The target is 4-hydroxy-4-methyl-2-oxoglutarate aldolase from Actinomycetes.

Target sequence: MCTFHSTPDLADTLGDYVLSCDTQFRNFGGKTKFAGRIVTVRCMEDNGLVKKLLNSPGNGKVLVVDAGGNLHTAMVGDQIAKAALDNGWKGIIVNGAIRDSEEIGQLDIAVKALGTNPRRSAKDGVGKVNERVSFGGVDFIADHTVYGDADGIVVMDEPICE

Starting binder: PTLADVERAERDHRRNVKQARRNIEALAEARRRKGESEADVEENRQWYKRAFRIIIRQTKARLRRYRRAAERGEPFQ

This is the structural model for those sequences.
Amino acid sequence: MCTFHSTPDLADTLGDYVLSCDTQFRNFGGKTKFAGRIVTVRCMEDNGLVKKLLNSPGNGKVLVVDAGGNLHTAMVGDQIAKAALDNGWKGIIVNGAIRDSEEIGQLDIAVKALGTNPRRSAKDGVGKVNERVSFGGVDFIADHTVYGDADGIVVMDEPICE
Amino acid sequence: PTLADVERAERDHRRNVKQARRNIEALAEARRRKGESEADVEENRQWYKRAFRIIIRQTKARLRRYRRAAERGEPFQ
Repeated sequence: MCTFHSTPDLADTLGDYVLSCDTQFRNFGGKTKFAGRIVTVRCMEDNGLVKKLLNSPGNGKVLVVDAGGNLHTAMVGDQIAKAALDNGWKGIIVNGAIRDSEEIGQLDIAVKALGTNPRRSAKDGVGKVNERVSFGGVDFIADHTVYGDADGIVVMDEPICE
Repeated sequence: PTLADVERAERDHRRNVKQARRNIEALAEARRRKGESEADVEENRQWYKRAFRIIIRQTKARLRRYRRAAERGEPFQ
């Protein structure tokens, strides 16, 4: 279980040992502060793996979805976000689009994304789970620790939470 | 990597360790000045010390692999 620490405090205290993601995400969820161990998924216009993972026990983890910045179809909608909340996920970071943003804003979970698109993705399950994904100048590696808040995303290059 | 690259990384690590220890204490002092209770300040300070201990251990392990790759003339993974 990871305890939240503010991203500016982490940056000031740990300096070069933390990595700050430069991507300017919008915050769509009902909360902005989160911390957790990383699970990654890389997929393009197909959210079958995202749906499967977020309907599984999250155990306080954060799902990092790398859709390559593609905004043509949504990777997360309100039903998937509610499943993530109900299954104990602490947050979802989407390098891509979401939909149902008004509904997602009512859920007590952190959701960061580049933007929105009303089109749904395919659900064939094409993609890769727990491979390294990279965006915003940082690598997201499974089981490493991520912290997020209104000021951004900080990744520890180590699995430091218990 | 070259041995010079490794030696530079090792020096940077030692410098960064000293700086991070100072920064942990500075954050604790800043939180005291903001009026946080001594119990909360100490809990936060200990969290950073534990996190930093893990970082040091794993960074040293990574530097050993880096040195080994340089000594063997191999790419670093």

All structures and binding outcomes here are computed predictions, and none has been measured.

## Variant 1: positions 20 and 27

Mutating A to V at position 20 and L to R at position 27, both in the binder's first helix, is a predicted improvement in binding. A20 only grazes target T13, whereas the larger V20 packs against L14 and Y17. L27 rests on target D9, and R27 adds a salt bridge to it and a hydrogen bond to T13. Either mutation could be responsible, and both enter the template, the best design so far.

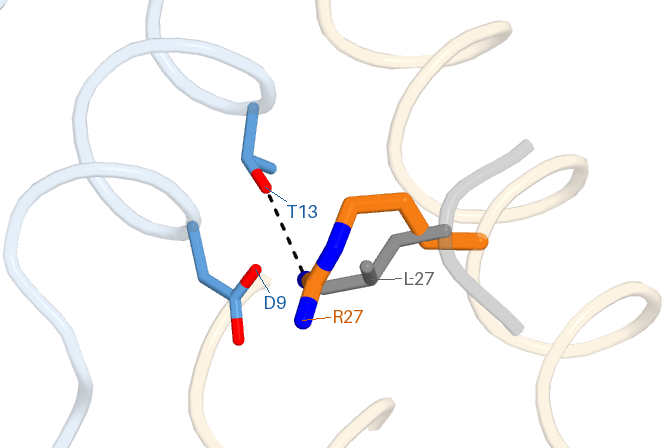
L to R at position 27 beside target D9 and T13, with the old side chain gray, the new one orange and target residues blue. The close-ups each come from a single predicted structure, whose polar contacts are dashed; the discussion ignores those that don't recur across predictions.

## Variant 2: positions 27 and 47

With R back to L at position 27 and W to F at position 47, in the second helix, this variant is expected to lose affinity. L27 gives up the polar bonds, although binder R31 now pairs with target D9. F47 meets the same target residues as W47 (H5, L10, Y147 and I160), but its smaller ring may cover them less fully. The template stands.

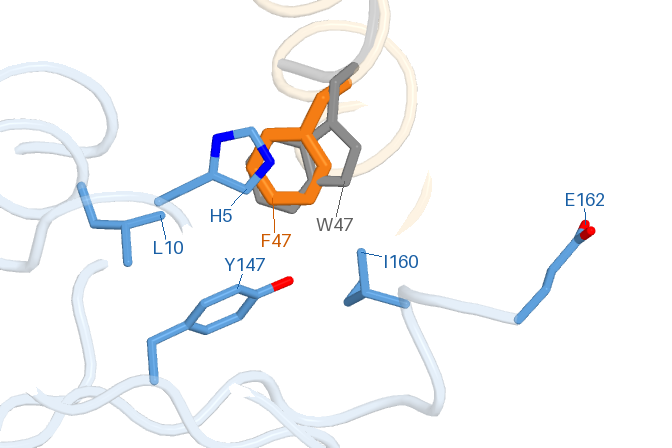
W to F at position 47, with target H5, L10, Y147, I160 and E162.

## Variant 3: position 48

The binder bearing Y to T at position 48 is predicted to stick far worse than the template. From the second helix, Y48 packs on target L10 and T13 and hydrogen-bonds to the L10 backbone. Threonine probably cannot span that distance, and no reliable bound arrangement emerges.

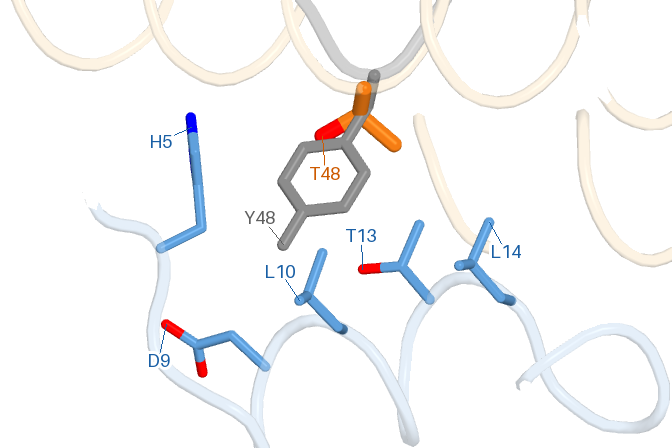
Y to T at position 48, with target H5, D9, L10, T13 and L14.

## Variant 4: positions 20 and 47

With V to L at position 20 and W to M at position 47, predicted affinity falls sharply. The binder cannot be placed with confidence, so its new contacts are unknown. Leucine might crowd target L14 and Y17, or methionine might poorly replace the broad ring lying against L10 and I160.

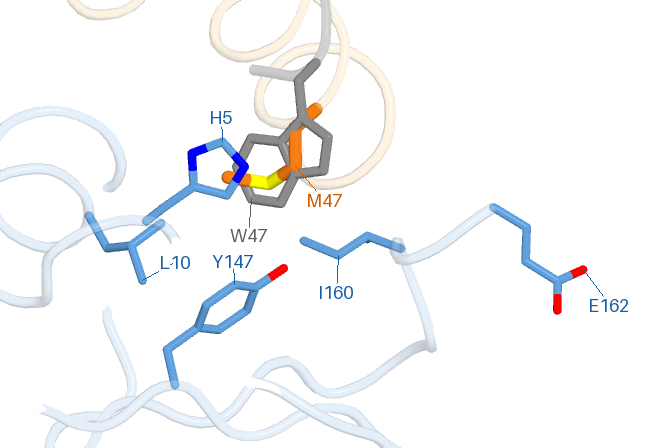
W to M at position 47, with target H5, L10, Y147, I160 and E162.

## Variant 5: positions 48 and 54

Changing Y to V at position 48 and I to S at position 54 is thought to leave the binder much less able to bind. Its placement is again uncertain. Both side chains shrink, plausibly sacrificing the packing of Y48 on target L10 and T13 and of I54, in the second helix, on E158 and I160.

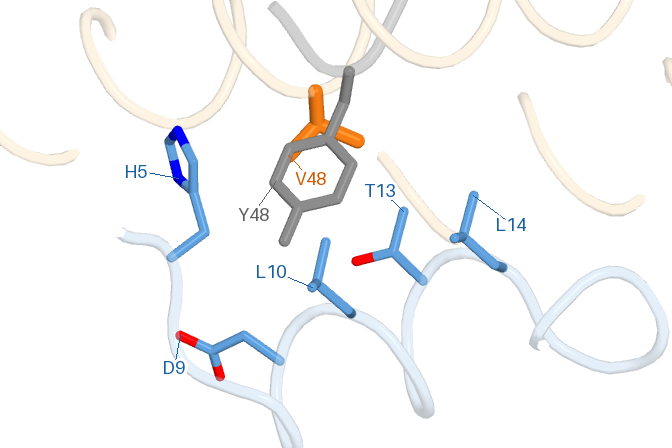
Y to V at position 48, with target H5, D9, L10, T13 and L14.

## Variant 6: positions 24 and 58

Once I to H at position 24 and Q to M at position 58 are introduced, the modelled interaction weakens greatly. I24, in the first helix, brushes target T13, while H24 finds no lasting partner. In the second helix, M58 still packs on target E158 but lacks glutamine's hydrogen bond to the D157 backbone. Binder N23 also loses its bond to the T13 backbone, and F52 leaves Y17, suggesting a wider disturbance.

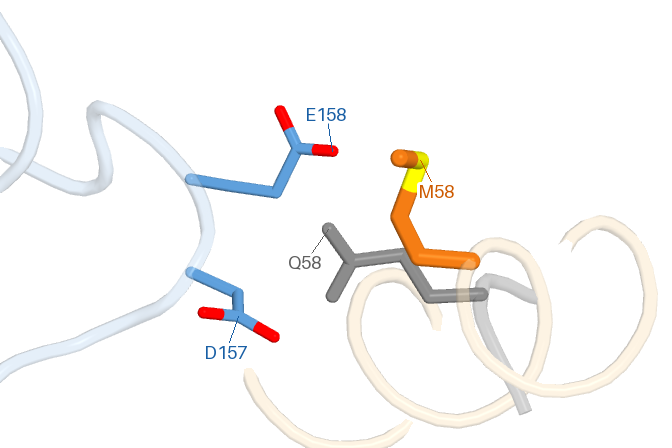
Q to M at position 58, with target D157 and E158.

## Variant 7: positions 24 and 47

Combining I to Y at position 24 with W to H at position 47 is a large predicted step backward. No dependable complex results. A bulky tyrosine may not fit near target T13, and histidine is smaller and more polar than tryptophan, perhaps a poor match for L10 and I160.

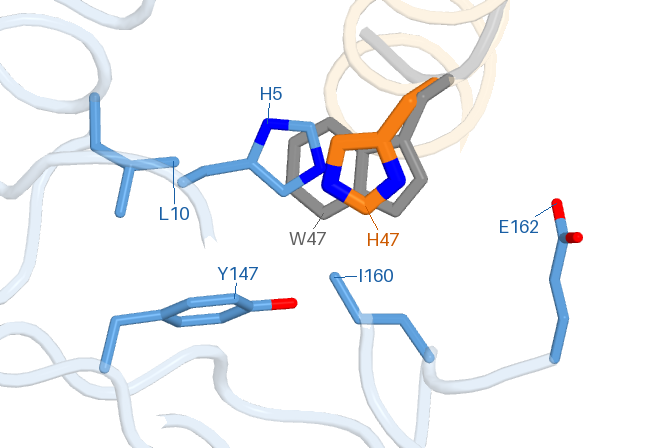
W to H at position 47, laid onto the template's pose, with target H5, L10, Y147, I160 and E162.

## Variant 8: positions 34 and 48

The variant with K to A at position 34 and Y to L at position 48 is expected to lose much of its affinity. It has no clear binding position. K34, in the first helix, has no stable target contact, so suspicion falls on position 48, where leucine offers neither a ring nor a hydroxyl.

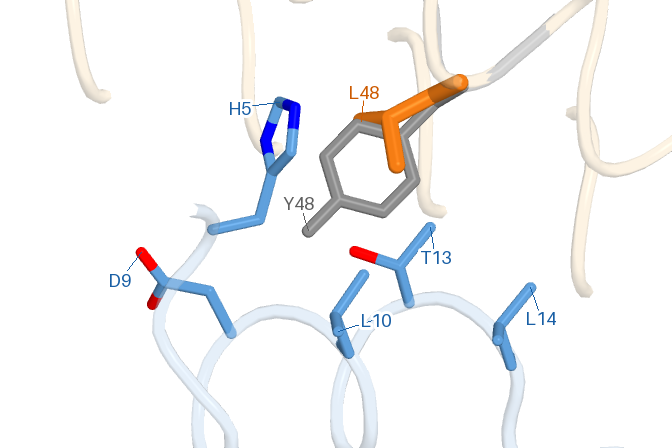
Y to L at position 48, with target H5, D9, L10, T13 and L14.

## Variant 9: positions 20 and 48

A binder bearing V to M at position 20 and Y to Q at position 48 is predicted to hold the target far less well. Its docking is unresolved. Methionine may be too long beside target L14 and Y17, while glutamine can hydrogen-bond but offers L10 little nonpolar surface.

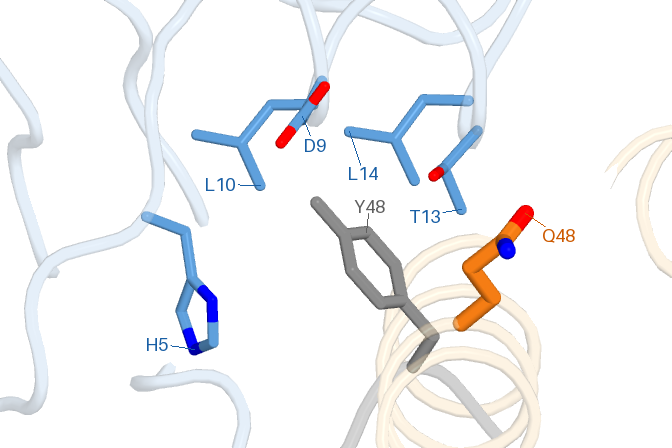
Y to Q at position 48, with target H5, D9, L10, T13 and L14.

## Variant 10: positions 44 and 58

With N to Q at position 44 and Q to Y at position 58, computed affinity rises. Position 44, in the second helix, skims target H5, and glutamine also just reaches D9. Y58 trades the bond to the target's D157 backbone for packing on P159 as well as E158, and aromatic rings often sit well against proline. Binder Y48 also gains target L14, and R62 pairs with E158. Both mutations join the template, their contributions unseparated.

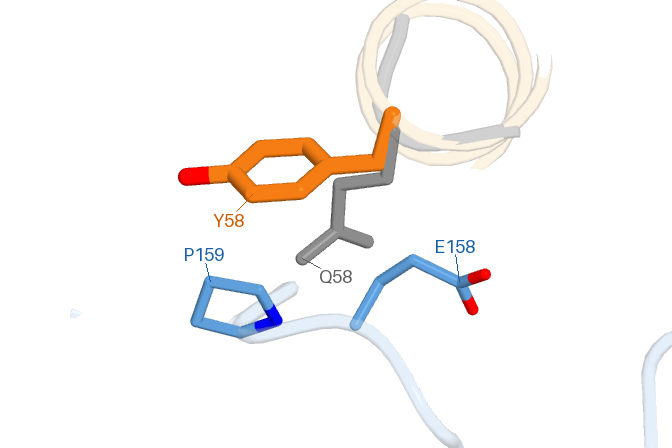
Q to Y at position 58, with the old binder laid onto the new pose beside target E158 and P159.

## Variant 11: position 52

F to L at position 52, in the second helix, is thought to leave the binder better able to bind. F52 packs on target Y17, which L52 hardly reaches, so the contacts do not explain the gain. Perhaps the smaller side chain lets its neighbours settle. L52 is carried forward.

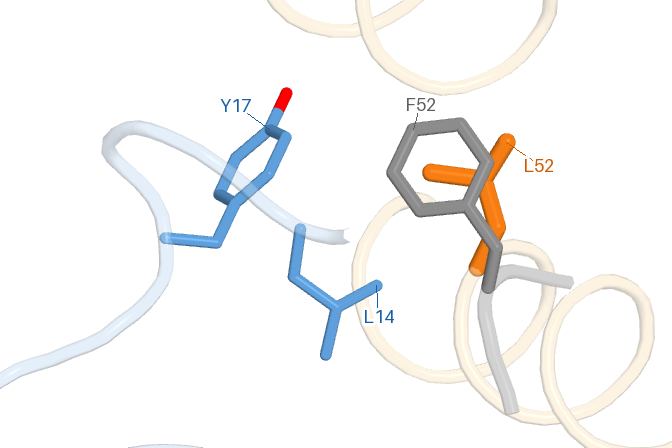
F to L at position 52, with target L14 and Y17.

## Variant 12: positions 17 and 62

After V to L at position 17 and R to K at position 62, the predicted interaction persists essentially unaltered. In the first helix, binder V17 grazes target Y17, and L17 makes a backbone hydrogen bond to it. In the second, the salt bridge from position 62 moves from target E158 to D157, suggesting that either positive residue suits this acidic loop. The template is unchanged.

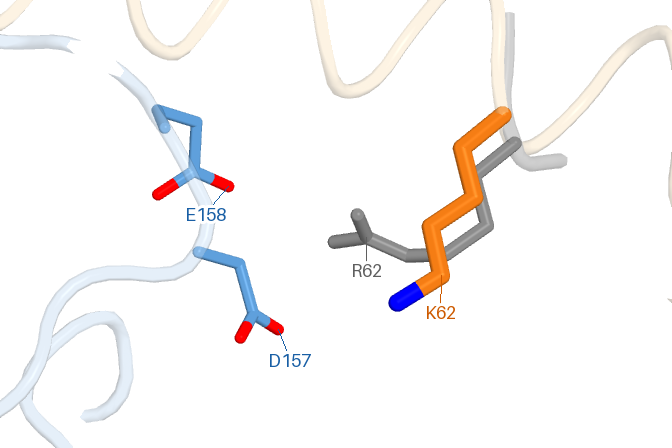
R to K at position 62, with target D157 and E158.

## Variant 13: positions 55 and 58

I to F at position 55 with Y to K at position 58 is a major setback for predicted binding. I55, in the second helix, touches target L14, Y17, M156 and E158, and F55 swaps L14 for I160. K58 leaves target P159 and forms a salt bridge with E158, while binder R62 loses its own. Binder H13's bond to Y17 and I54's packing on I160 also vanish. A new charge pair apparently cannot offset the disruption.

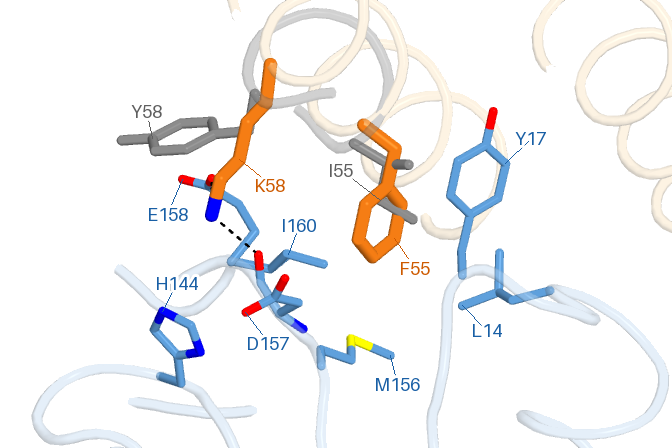
I to F at position 55 and Y to K at position 58, with target L14, Y17, H144, M156, D157, E158 and I160.

## Variant 14: position 48

The variant with Y to Q at position 48 alone is expected to lose affinity steeply. Y48 now hydrogen-bonds to target D9 and packs along D9, L10, T13 and L14. Q48 touches and hydrogen-bonds to only T13, so a polar bond seems no substitute for the ring's coverage.

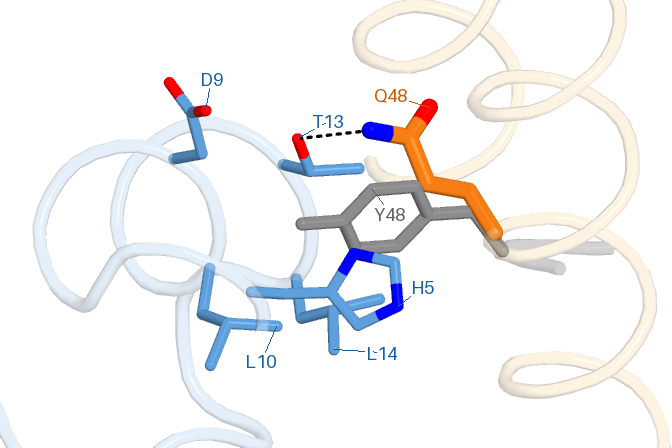
The single mutation Y to Q at position 48, with target H5, D9, L10, T13 and L14.

## Variant 15: position 27

The binder bearing R to M at position 27 is predicted to stick about as well as the template. R27 forms salt bridges with target D9 and D12 and hydrogen-bonds to T13, which M27 merely brushes. Binder I24 packs on T13 instead. The salt bridges thus look dispensable, possibly because water competes for these charges. The template keeps R27.

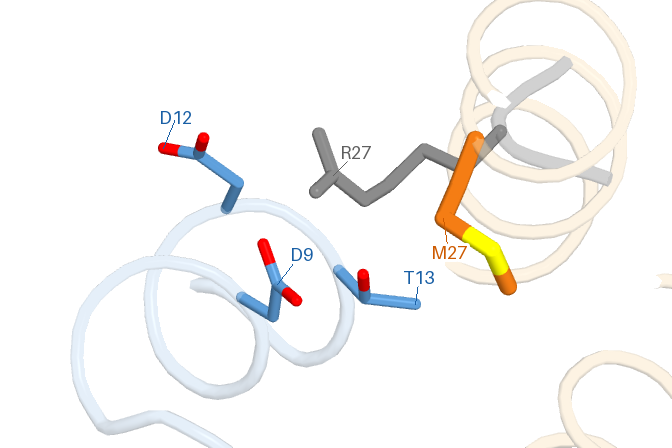
R to M at position 27, with target D9, D12 and T13.

## Variant 16: positions 48 and 62

With Y to P at position 48 and R to Q at position 62, predicted affinity falls. P48 retains only target T13, and proline may distort the helix. Uncharged Q62 loses target E158, and binder W47 slips off Y147 and I160. Neither mutation is kept.

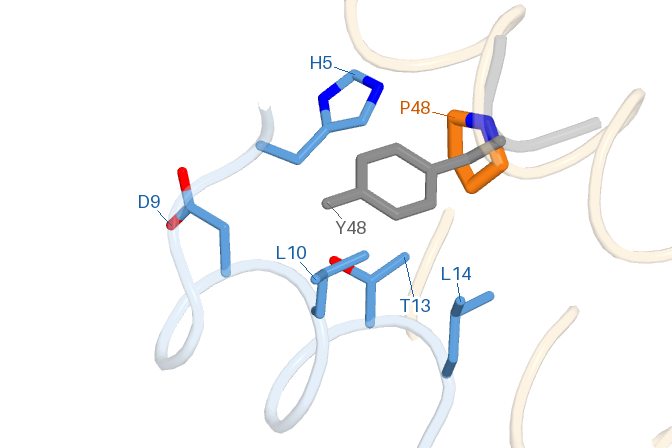
Y to P at position 48, with target H5, D9, L10, T13 and L14.

## The resulting design

The best design is variant 11, carrying V20, R27, Q44, L52 and Y58. It has a confidently modelled interface and is predicted to bind far better than the starting binder.

Final sequence: PTLADVERAERDHRRNVKQVRRNIEARAEARRRKGESEADVEEQRQWYKRALRIIIRYTKARLRRYRRAAERGEPFQ

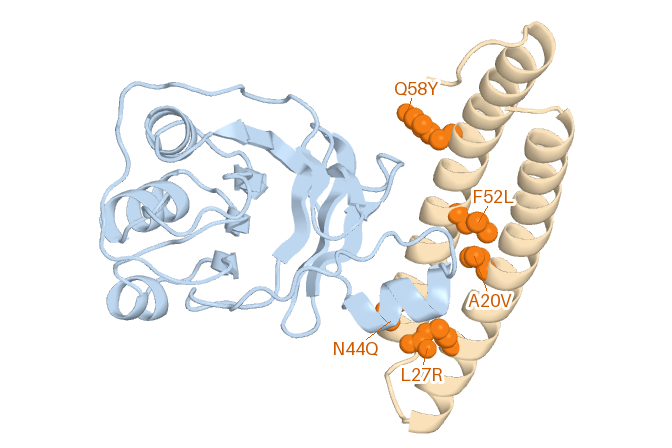
The whole final complex, with the target pale blue, the binder pale orange and side chains that differ from the start as orange spheres.

The predictions favor an aromatic core on the binder's second helix. Y48 has the firmest support, covering target D9, L10, T13 and L14, and its smaller replacements fare badly whether polar or nonpolar. W47 lies against target H5, L10, Y147 and I160 and also seems best kept, though it is never changed alone.

Around this core, they favor moderate nonpolar side chains: V20 and I55 against target L14 and Y17, I54 against P159 and I160, and leucine over phenylalanine at position 52. Y58 suits target E158 and P159, although its evidence comes from paired mutations.

Polar positions appear more forgiving, with arginine or methionine serving at binder position 27 and arginine or lysine at 62. The predictions argue against shrinking the core rings or trading their packing for polar bonds and, more tentatively, against larger side chains at positions 20, 24 and 55.